The target is a winged helix DNA-binding protein from Alphaproteobacteria, possibly a single domain of the full protein.

Target sequence: MTVTHLELANTVERIYRRFADLLRVDLIRLGKDDISPAQVALLFNIGEDELSVRDLLDRGHYMGSNASYNLKQLAESGYVERQVMARDRRSARLKLTAKGHELCQALHELHEEYHDALTSNLEDQQEMETALRTLRRLEEFWTQTLRYGGVPVNGSVAVQEVRNRR

Starting binder, a 74-residue miniprotein: PVDEELVELVADALENGSEESIAKALERLREHDRAVIIALRDIVAEYLGEEGRESFNLLLFLYGWDFPDAFAFQ

Folding the sequences together gives this model.
Amino acid sequence: MTVTHLELANTVERIYRRFADLLRVDLIRLGKDDISPAQVALLFNIGEDELSVRDLLDRGHYMGSNASYNLKQLAESGYVERQVMARDRRSARLKLTAKGHELCQALHELHEEYHDALTSNLEDQQEMETALRTLRRLEEFWTQTLRYGGVPVNGSVAVQEVRNRR
Amino acid sequence: PVDEELVELVADALENGSEESIAKALERLREHDRAVIIALRDIVAEYLGEEGRESFNLLLFLYGWDFPDAFAFQ
């Protein structure tokens, strides 16, 4: 039996929902009532980076349709900050605050226990690394397909046989 | 009414612009009042789609332009 692209895509969608549910439980355990799982996902997306305006615009298409609203809420709650460069006030950066880093660190530590349960041996770890490589290939393929307005050359044969996609 | 050159400058900056071209667009935006900027965002949304509207909102957020309507209009 062969795993299909559609089976993977459907599984990714379901996993995303379950992860959001897990984050909600984590936030309750940490006593956090000023941030949502969707907003935590934005913190993870920023991570240790200092995002330029171009970085932020480029990431916008996968930060969700309400990214600007959620970033404003995160700034008001003290999880992120905007920094204007002293030399050039036209250059601004977005980064996590200490509060944002502390929450991400607390979540990371809690999730290390989940990681240890999922990867009890070397084979489990290798499977997780293979899965990540596959997911990154899917992301690249979808990005290229959206950029070219159609299926890339390697996938075009299957699409040419599906007439109702037009 | 919004200047067509301003629309193109902002749309190009949001889509593919360097930090320098974005800075130029910001300088031009600062010459206009809030109502013009909000109208421009609506025109950019017609031109670039709702993703363009969100890009515009991210730009406003990052540079600290607090227009009550900019985020409530979503």

The site spans two helices and a neighboring hairpin of strands. The target's Val53, Leu56, Leu57, Leu71, Ala92 and Leu94 form a hydrophobic surface, bordered by Arg54, Lys72, Arg82, Arg90 and Arg93. The binder lays its fourth helix across this surface, with its first two helices and last loop at the edges.

All structures and outcomes here are computed, not measured, and changes in binding reflect how a structure prediction model rates each variant's interface. Each step alters the template, the best design so far. Substituted residues always belong to the binder, and the partners they touch belong to the target.

Step 1 is Y63L + F71I. Tyr63, on helix 4, rests against Val53, Arg90 and Ala92 and hydrogen bonds to the Arg90 backbone. Phe71, in the last loop, touches Ser68, Tyr69 and Lys72. The variant ranks lower. Leu63 has no lasting contact and Ile71 keeps only Tyr69, suggesting that the smaller side chains cannot span what the rings cover.

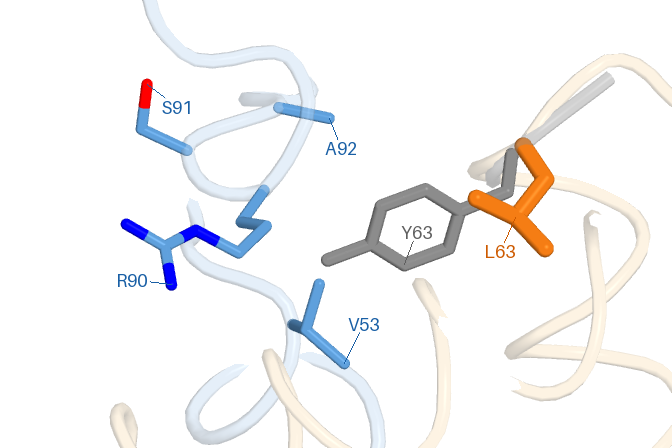
Y63L near the target's Val53, Arg90 and Ala92, with the old side chain gray, the new one orange and target residues blue. Each close-up shows one of several predicted models, with close polar atoms joined by dashes; some don't hold up in repeat predictions, and the text doesn't count them.

Step 2 is E19T + L62K. Glu19, on helix 2, forms a salt bridge with Arg93, while Leu62, on helix 4, sits among Val53, Leu56, Ala92, Arg93 and Leu94. Predicted affinity is much lower, and the model cannot place the binder reliably. Burying a positive charge in a greasy pocket beside arginines is a likely cause, though the salt bridge is removed too.

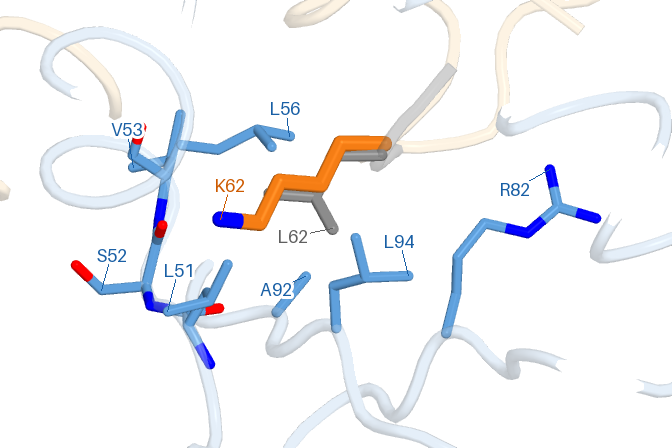
L62K laid onto the template's pose, among the target's Val53, Leu56, Ala92 and Leu94.

Step 3 is S55G + L58F, both on helix 4. Ser55 grazes Leu57, and Leu58 fits against Leu56, Ala67 and Ser68. The calculation disfavors the pair. Phe58 keeps those partners and reaches Leu71, but the binder's Leu14 loses its hold on Leu57. The larger ring may shift the binder, or glycine may weaken the helix.

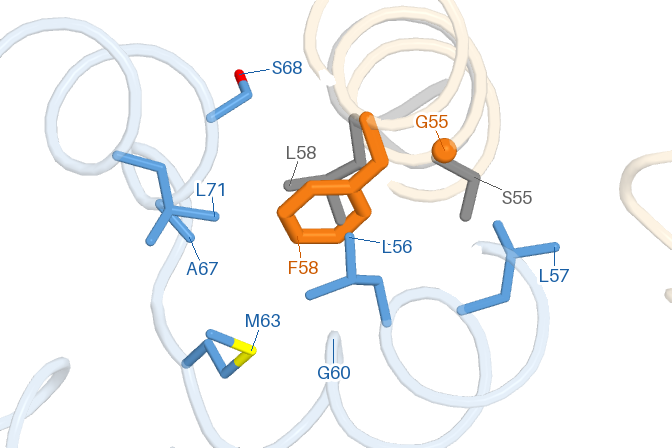
L58F and S55G beside the target's Leu56, Leu57, Ala67, Ser68 and Leu71.

Step 4 is L14F + I22V. Leu14, on helix 1, leans on Leu57 and hydrogen bonds to Arg54 through its own backbone. Ile22, on helix 2, touches Val53. This variant is less likely to bind, by the model. Val22 still meets Val53, but Phe14 only skims Leu57 and the hydrogen bond is gone, perhaps because a ring fits this edge poorly.

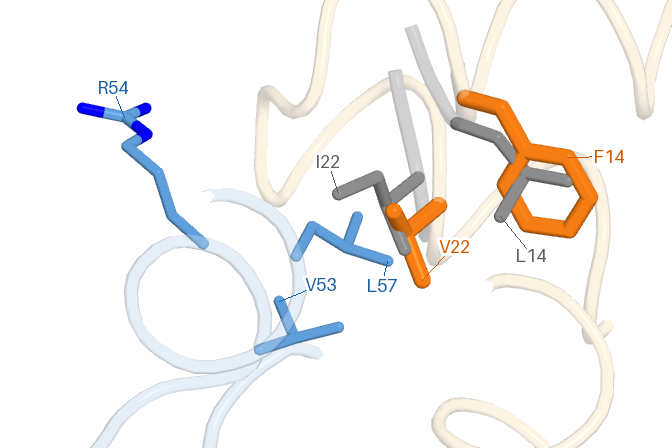
I22V and L14F near the target's Val53, Arg54 and Leu57.

Step 5, L14I + L58I, replaces the leucine on Leu57 and Arg54 and the one on Leu56, Ala67 and Ser68. It is predicted to impair binding. Ile14 loses the hydrogen bond and most of its packing, while Ile58 trades Ala67 for Leu57. Size and hydrophobicity are unchanged, so shape probably matters, with isoleucine branching closer to the helix backbone.

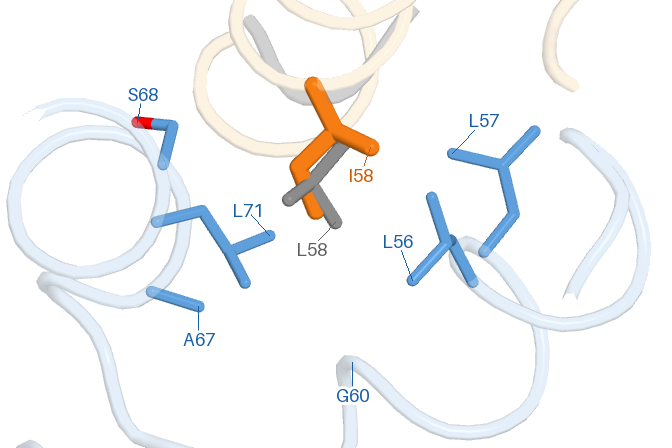
L58I among the target's Leu56, Leu57, Ala67 and Ser68.

Step 6 is F61Y + F71H. Phe61, on helix 4, nestles among Leu71, Lys72, Ala75, Arg82 and Leu94, and its backbone hydrogen bonds to Arg82. Phe71 covers Ser68, Tyr69 and Lys72. The design ranks far lower, with no trustworthy binding position. Both rings become more polar, which could make them costlier to bury, but their effects cannot be separated.

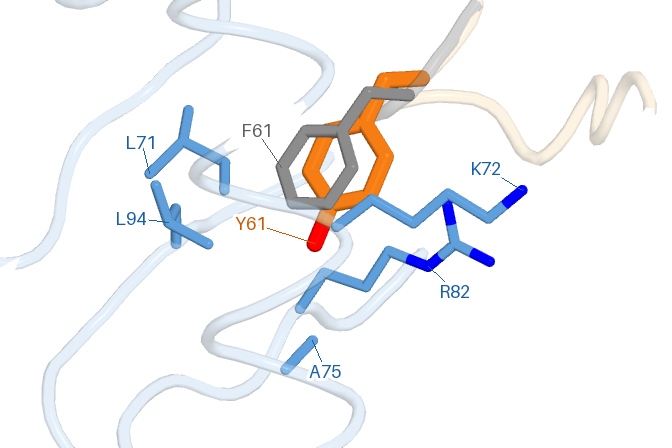
F61Y with the target's Leu71, Lys72, Ala75, Arg82 and Leu94.

Step 7 is G17R + E20D. Gly17, in the loop after helix 1, offers only a backbone hydrogen bond to Arg54, and Glu20, on helix 2, has no stable partner. Predicted affinity is higher, and this becomes the template. Arg17 lies along Arg54 and Leu57, hydrogen bonds to the Leu57 backbone and forms a salt bridge with Asp58. Asp20 merely brushes Arg90. Arginine seems the likelier contributor, since its long stem can cover leucine while its tip reaches an acid.

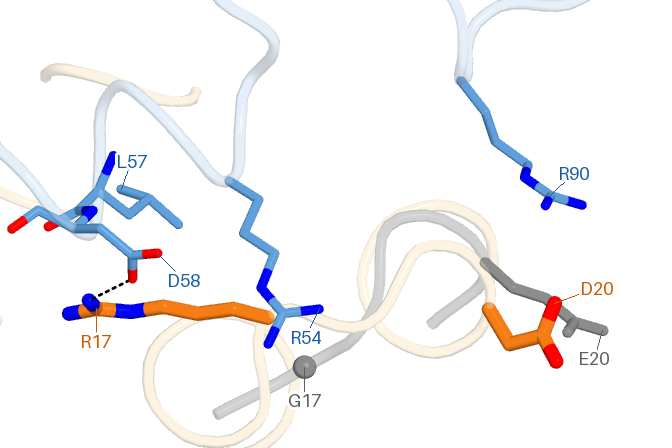
G17R and E20D with the target's Arg54, Leu57, Asp58 and Arg90.

Step 8 is E54Q + D69G. Glu54, on helix 4, touches Ser65 and hydrogen bonds to the backbone of Ala67 and Ser68 and to the Ser68 side chain. Asp69, in the last loop, pairs with Lys72. The ranking is essentially unchanged, so the template stays. Gln54 remains on Ser65 and bonds to the Gly64 backbone instead, while Gly69 touches nothing consistently. These exposed polar contacts appear replaceable.

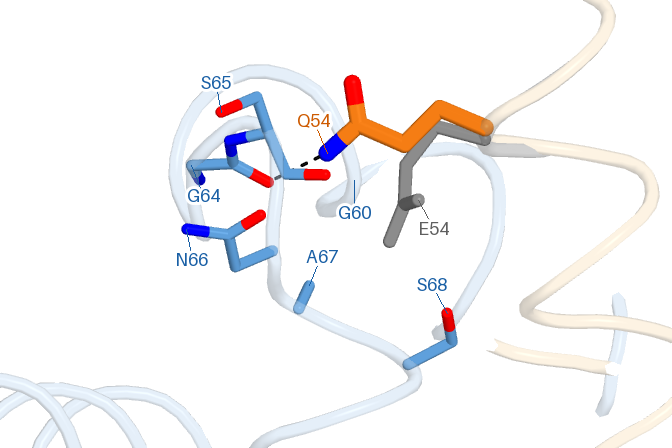
E54Q beside the target's Gly64, Ser65, Ala67 and Ser68.

Step 9 is R30F + L62K. Arg30, on helix 2, just reaches Arg89, and Leu62 fills the pocket formed by Val53, Leu56, Ala92, Arg93 and Leu94. The calculation strongly disfavors the variant and finds no dependable arrangement. Lys62 has now accompanied this result with different companion substitutions, strengthening the inference that its pocket needs a nonpolar occupant.

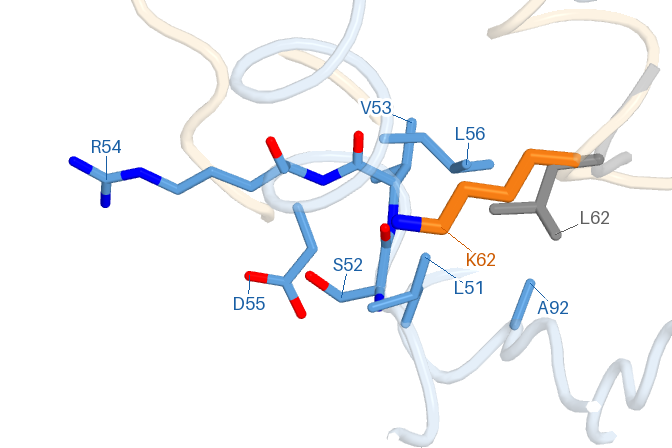
L62K superposed on the template's pose, near the target's Val53, Leu56 and Ala92.

Step 10 is D20Q + F73Y. Asp20 brushes Arg90, and Phe73, near the binder's C terminus, rests on Tyr69. Predicted affinity stays about level, and neither substitution is kept. Neither new residue holds a contact, so the old ones probably contribute little. This also fits Arg17 being the main source of the gain in step 7.

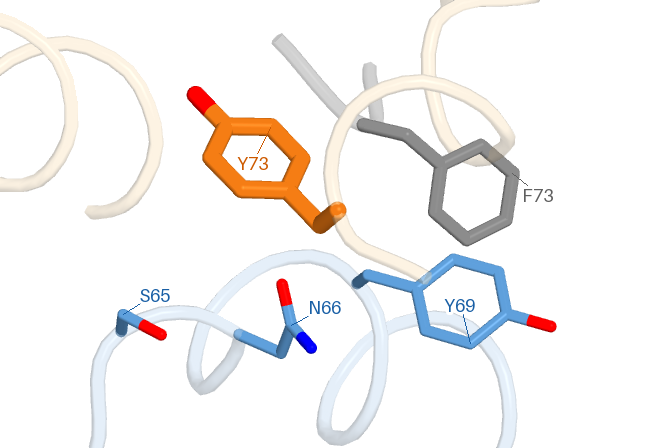
F73Y near the target's Ser65, Asn66 and Tyr69.

Step 11 is R17P + Y63F. Arg17 engages Arg54, Leu57 and Asp58, and Tyr63 lies against Val53 and Ala92 in this template. The model finds binding less likely. Pro17 retains only the Leu57 packing, without the salt bridge or hydrogen bond. Phe63 loses regular contact, hinting that tyrosine's hydroxyl helps seat the ring, although either loss could explain the drop.

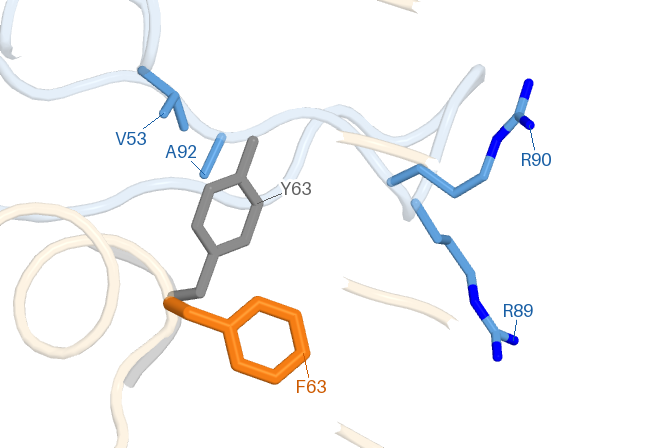
Y63F near the target's Val53, Arg89, Arg90 and Ala92.

Step 12 is E8S + R30D. Glu8, on helix 1, has no persistent partner, and Arg30 is in glancing contact with Arg89. The calculation shows no clear preference, and the template is retained. Ser8 stays off the target, while Asp30 forms a salt bridge with Arg89. An ion pair this peripheral may gain little over contact with water.

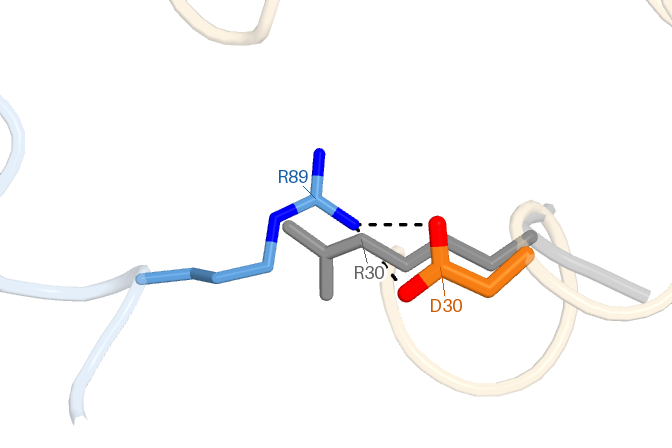
R30D beside the target's Arg89.

Step 13 is L59I + F61I, both on helix 4. Leu59 has touched Val53 since step 7, and Phe61 sits against Leu71, Lys72, Arg82 and Leu94. The result ranks lower. Ile59 only grazes Val53 and Leu57. Ile61 meets Ser68 and Lys72 but gives up both leucines and Arg82, including the backbone hydrogen bond. It is probably too short to fill the recess.

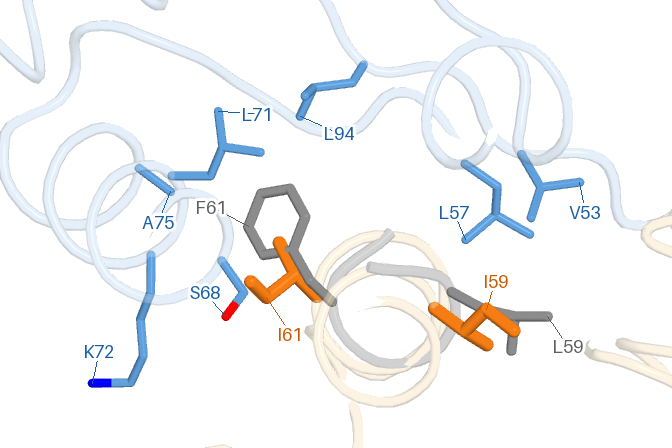
F61I and L59I with the target's Val53, Leu57, Ser68, Leu71, Lys72 and Leu94.

Step 14 is E51S + Y63M. Glu51, on helix 4, lightly touches His61, and Tyr63 covers Val53 and Ala92. Together they are predicted to impair binding. Ser51 makes no regular contact, and Met63 only skims Arg89 and Ala92. As with leucine and phenylalanine, the replacement fails to hold tyrosine's place, which points to position 63 as the likelier cause.

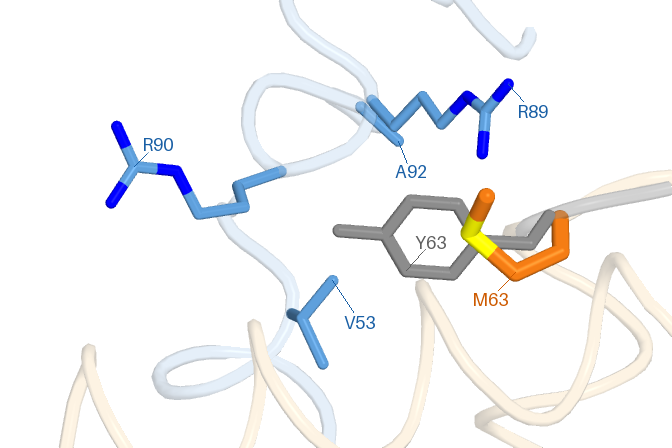
Y63M near the target's Val53, Arg89, Arg90 and Ala92.

Step 15 is F61Y + F73L. Phe61 occupies its recess by Leu71, Lys72, Arg82 and Leu94, and Phe73 lies on Tyr69. Predicted affinity falls. Tyr61 keeps most partners and adds a hydrogen bond to the Leu71 backbone, but loses Leu94, while Leu73 leaves the target. Since losing the contact at 73 matters little in step 10, the hydroxyl displacing the ring at 61 is a plausible reason. The binder still docks, so Tyr61 alone may not explain the collapse in step 6.

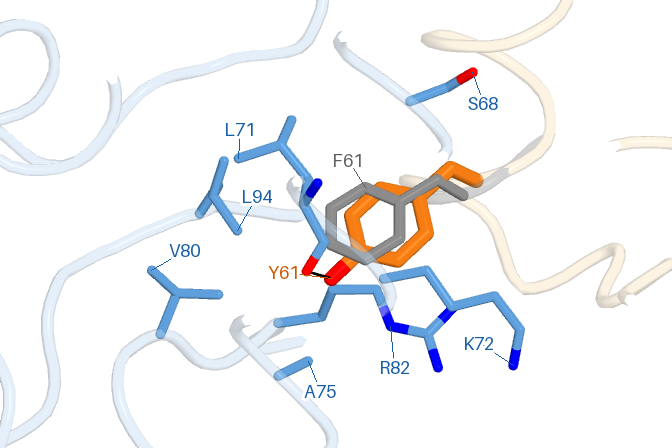
F61Y among the target's Leu71, Lys72, Arg82 and Leu94.

Step 16 is L59F + F73P. Leu59 touches Val53, and Phe73 touches Tyr69. The calculation favors this variant, which becomes the template. Phe59 stays on Val53, and Pro73 meets both Asn66 and Tyr69. On the binder's helix 2, Leu26 now reaches Arg90 and Arg30 hydrogen bonds to the Arg89 backbone, although the binder's Leu62 loses Leu56. The ring may fill the interface better and proline may steady the tail, but neither is tested alone.

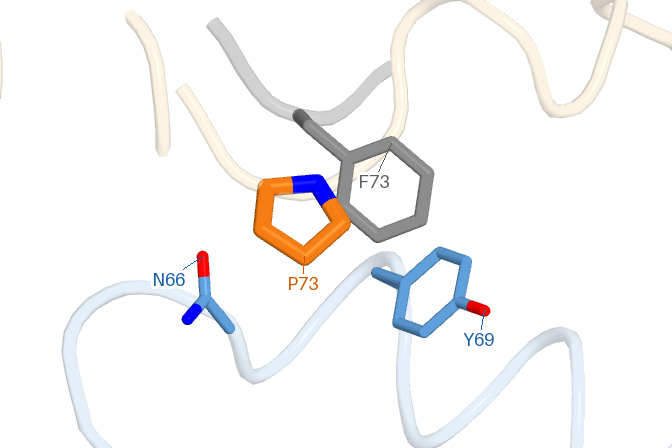
F73P against the target's Asn66 and Tyr69.

Step 17 is R30D + G64V. Arg30 now lies along Arg89 and bonds to its backbone, despite their like charges. Gly64, just after helix 4, grazes Arg82. The variant is far less likely to bind, by the model, which settles on no reliable complex. Asp30 is tolerated in step 12, so suspicion falls on valine, which may clash or distort a turn that needs glycine. However, Arg30 also has more to lose in this template.

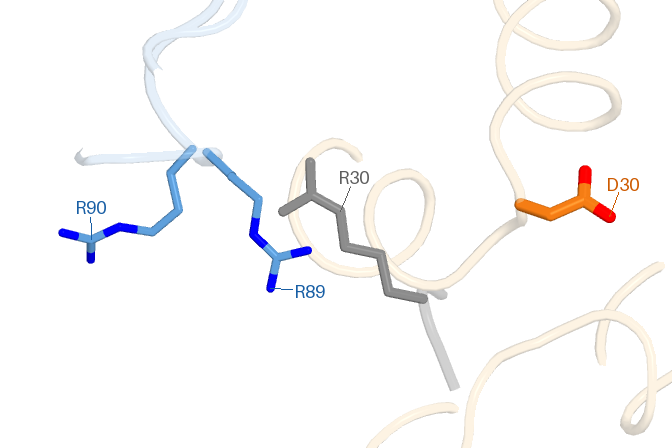
R30D laid onto the template's pose, beside the target's Arg89 and Arg90.

Step 18 is F59W + F67Q. Phe59 rests on Val53, and Phe67, in the last loop, has slight contact with Lys72. Predicted affinity drops sharply. Trp59 still meets Val53 and Gln67 brushes Lys72 and Glu76, but the binder's Pro73 leaves Asn66 and Tyr69. These contacts do not fully explain so large a fall. Tryptophan may be too bulky, or Phe67 may support the loop from within.

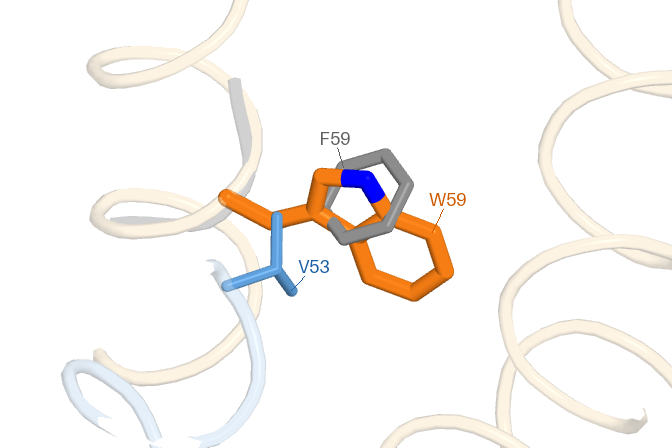
F59W against the target's Val53.

Step 19 is L58E + F59L. Leu58 sits against Leu56, Ala67 and Ser68, and Phe59 against Val53. The design ranks far lower. Glu58 keeps Leu56 and Ser68 but loses Ala67, and Leu59 still touches Val53. The contacts that the binder's Leu26 and Arg30 gained in step 16 disappear. Leu59 works in earlier templates, so a charge pressed against Leu56 probably adds to any cost of the reversion.

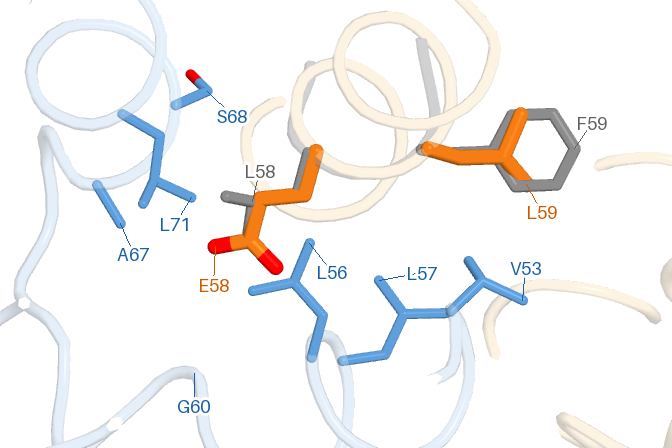
L58E and F59L with the target's Val53, Leu56, Ala67 and Ser68.

The best design overall comes from step 16 and carries G17R + E20D + L59F + F73P. It ranks higher than the start, and its interface is predicted with confidence.

Final binder: PVDEELVELVADALENRSEDSIAKALERLREHDRAVIIALRDIVAEYLGEEGRESFNLFLFLYGWDFPDAFAPQ

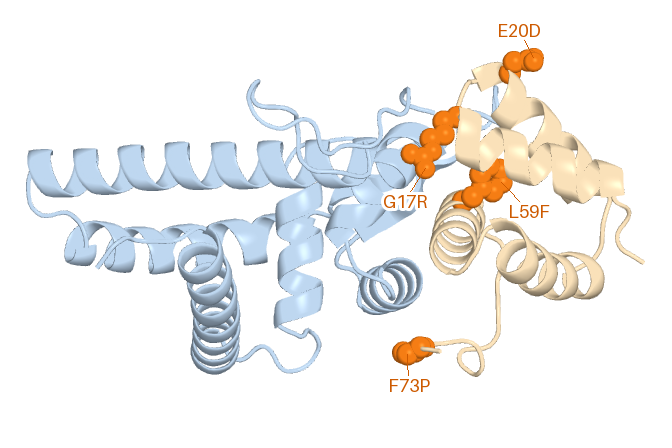
The final complex, with the target pale blue, the binder pale orange and side chains that differ from the start as orange spheres.

Against this target, the predictions favor a closely fitted hydrophobic face on the binder's helix 4. That means leucine at 58 against the target's Leu56 and Ala67, phenylalanine at 59 on Val53, phenylalanine at 61 reaching Leu71 and Leu94, leucine at 62 between Val53 and the strands, and tyrosine at 63 beside Arg90 and Ala92. Around this core they favor Leu14 on the target's Leu57, Arg17 reaching its Asp58, and Pro73 by its Asn66 and Tyr69. Because substitutions come in pairs, each individual preference is an inference.

The predictions argue against charges at binder positions 58 and 62, isoleucine in place of the fitted residues at 14, 58 and 61, tyrosine at 61, and replacing Tyr63. Gly64 and Phe67 are safest left alone, as is the ring size at 59. Positions 8, 20, 54 and 69 appear more forgiving, and an extra salt bridge at the rim does not by itself promise higher predicted affinity.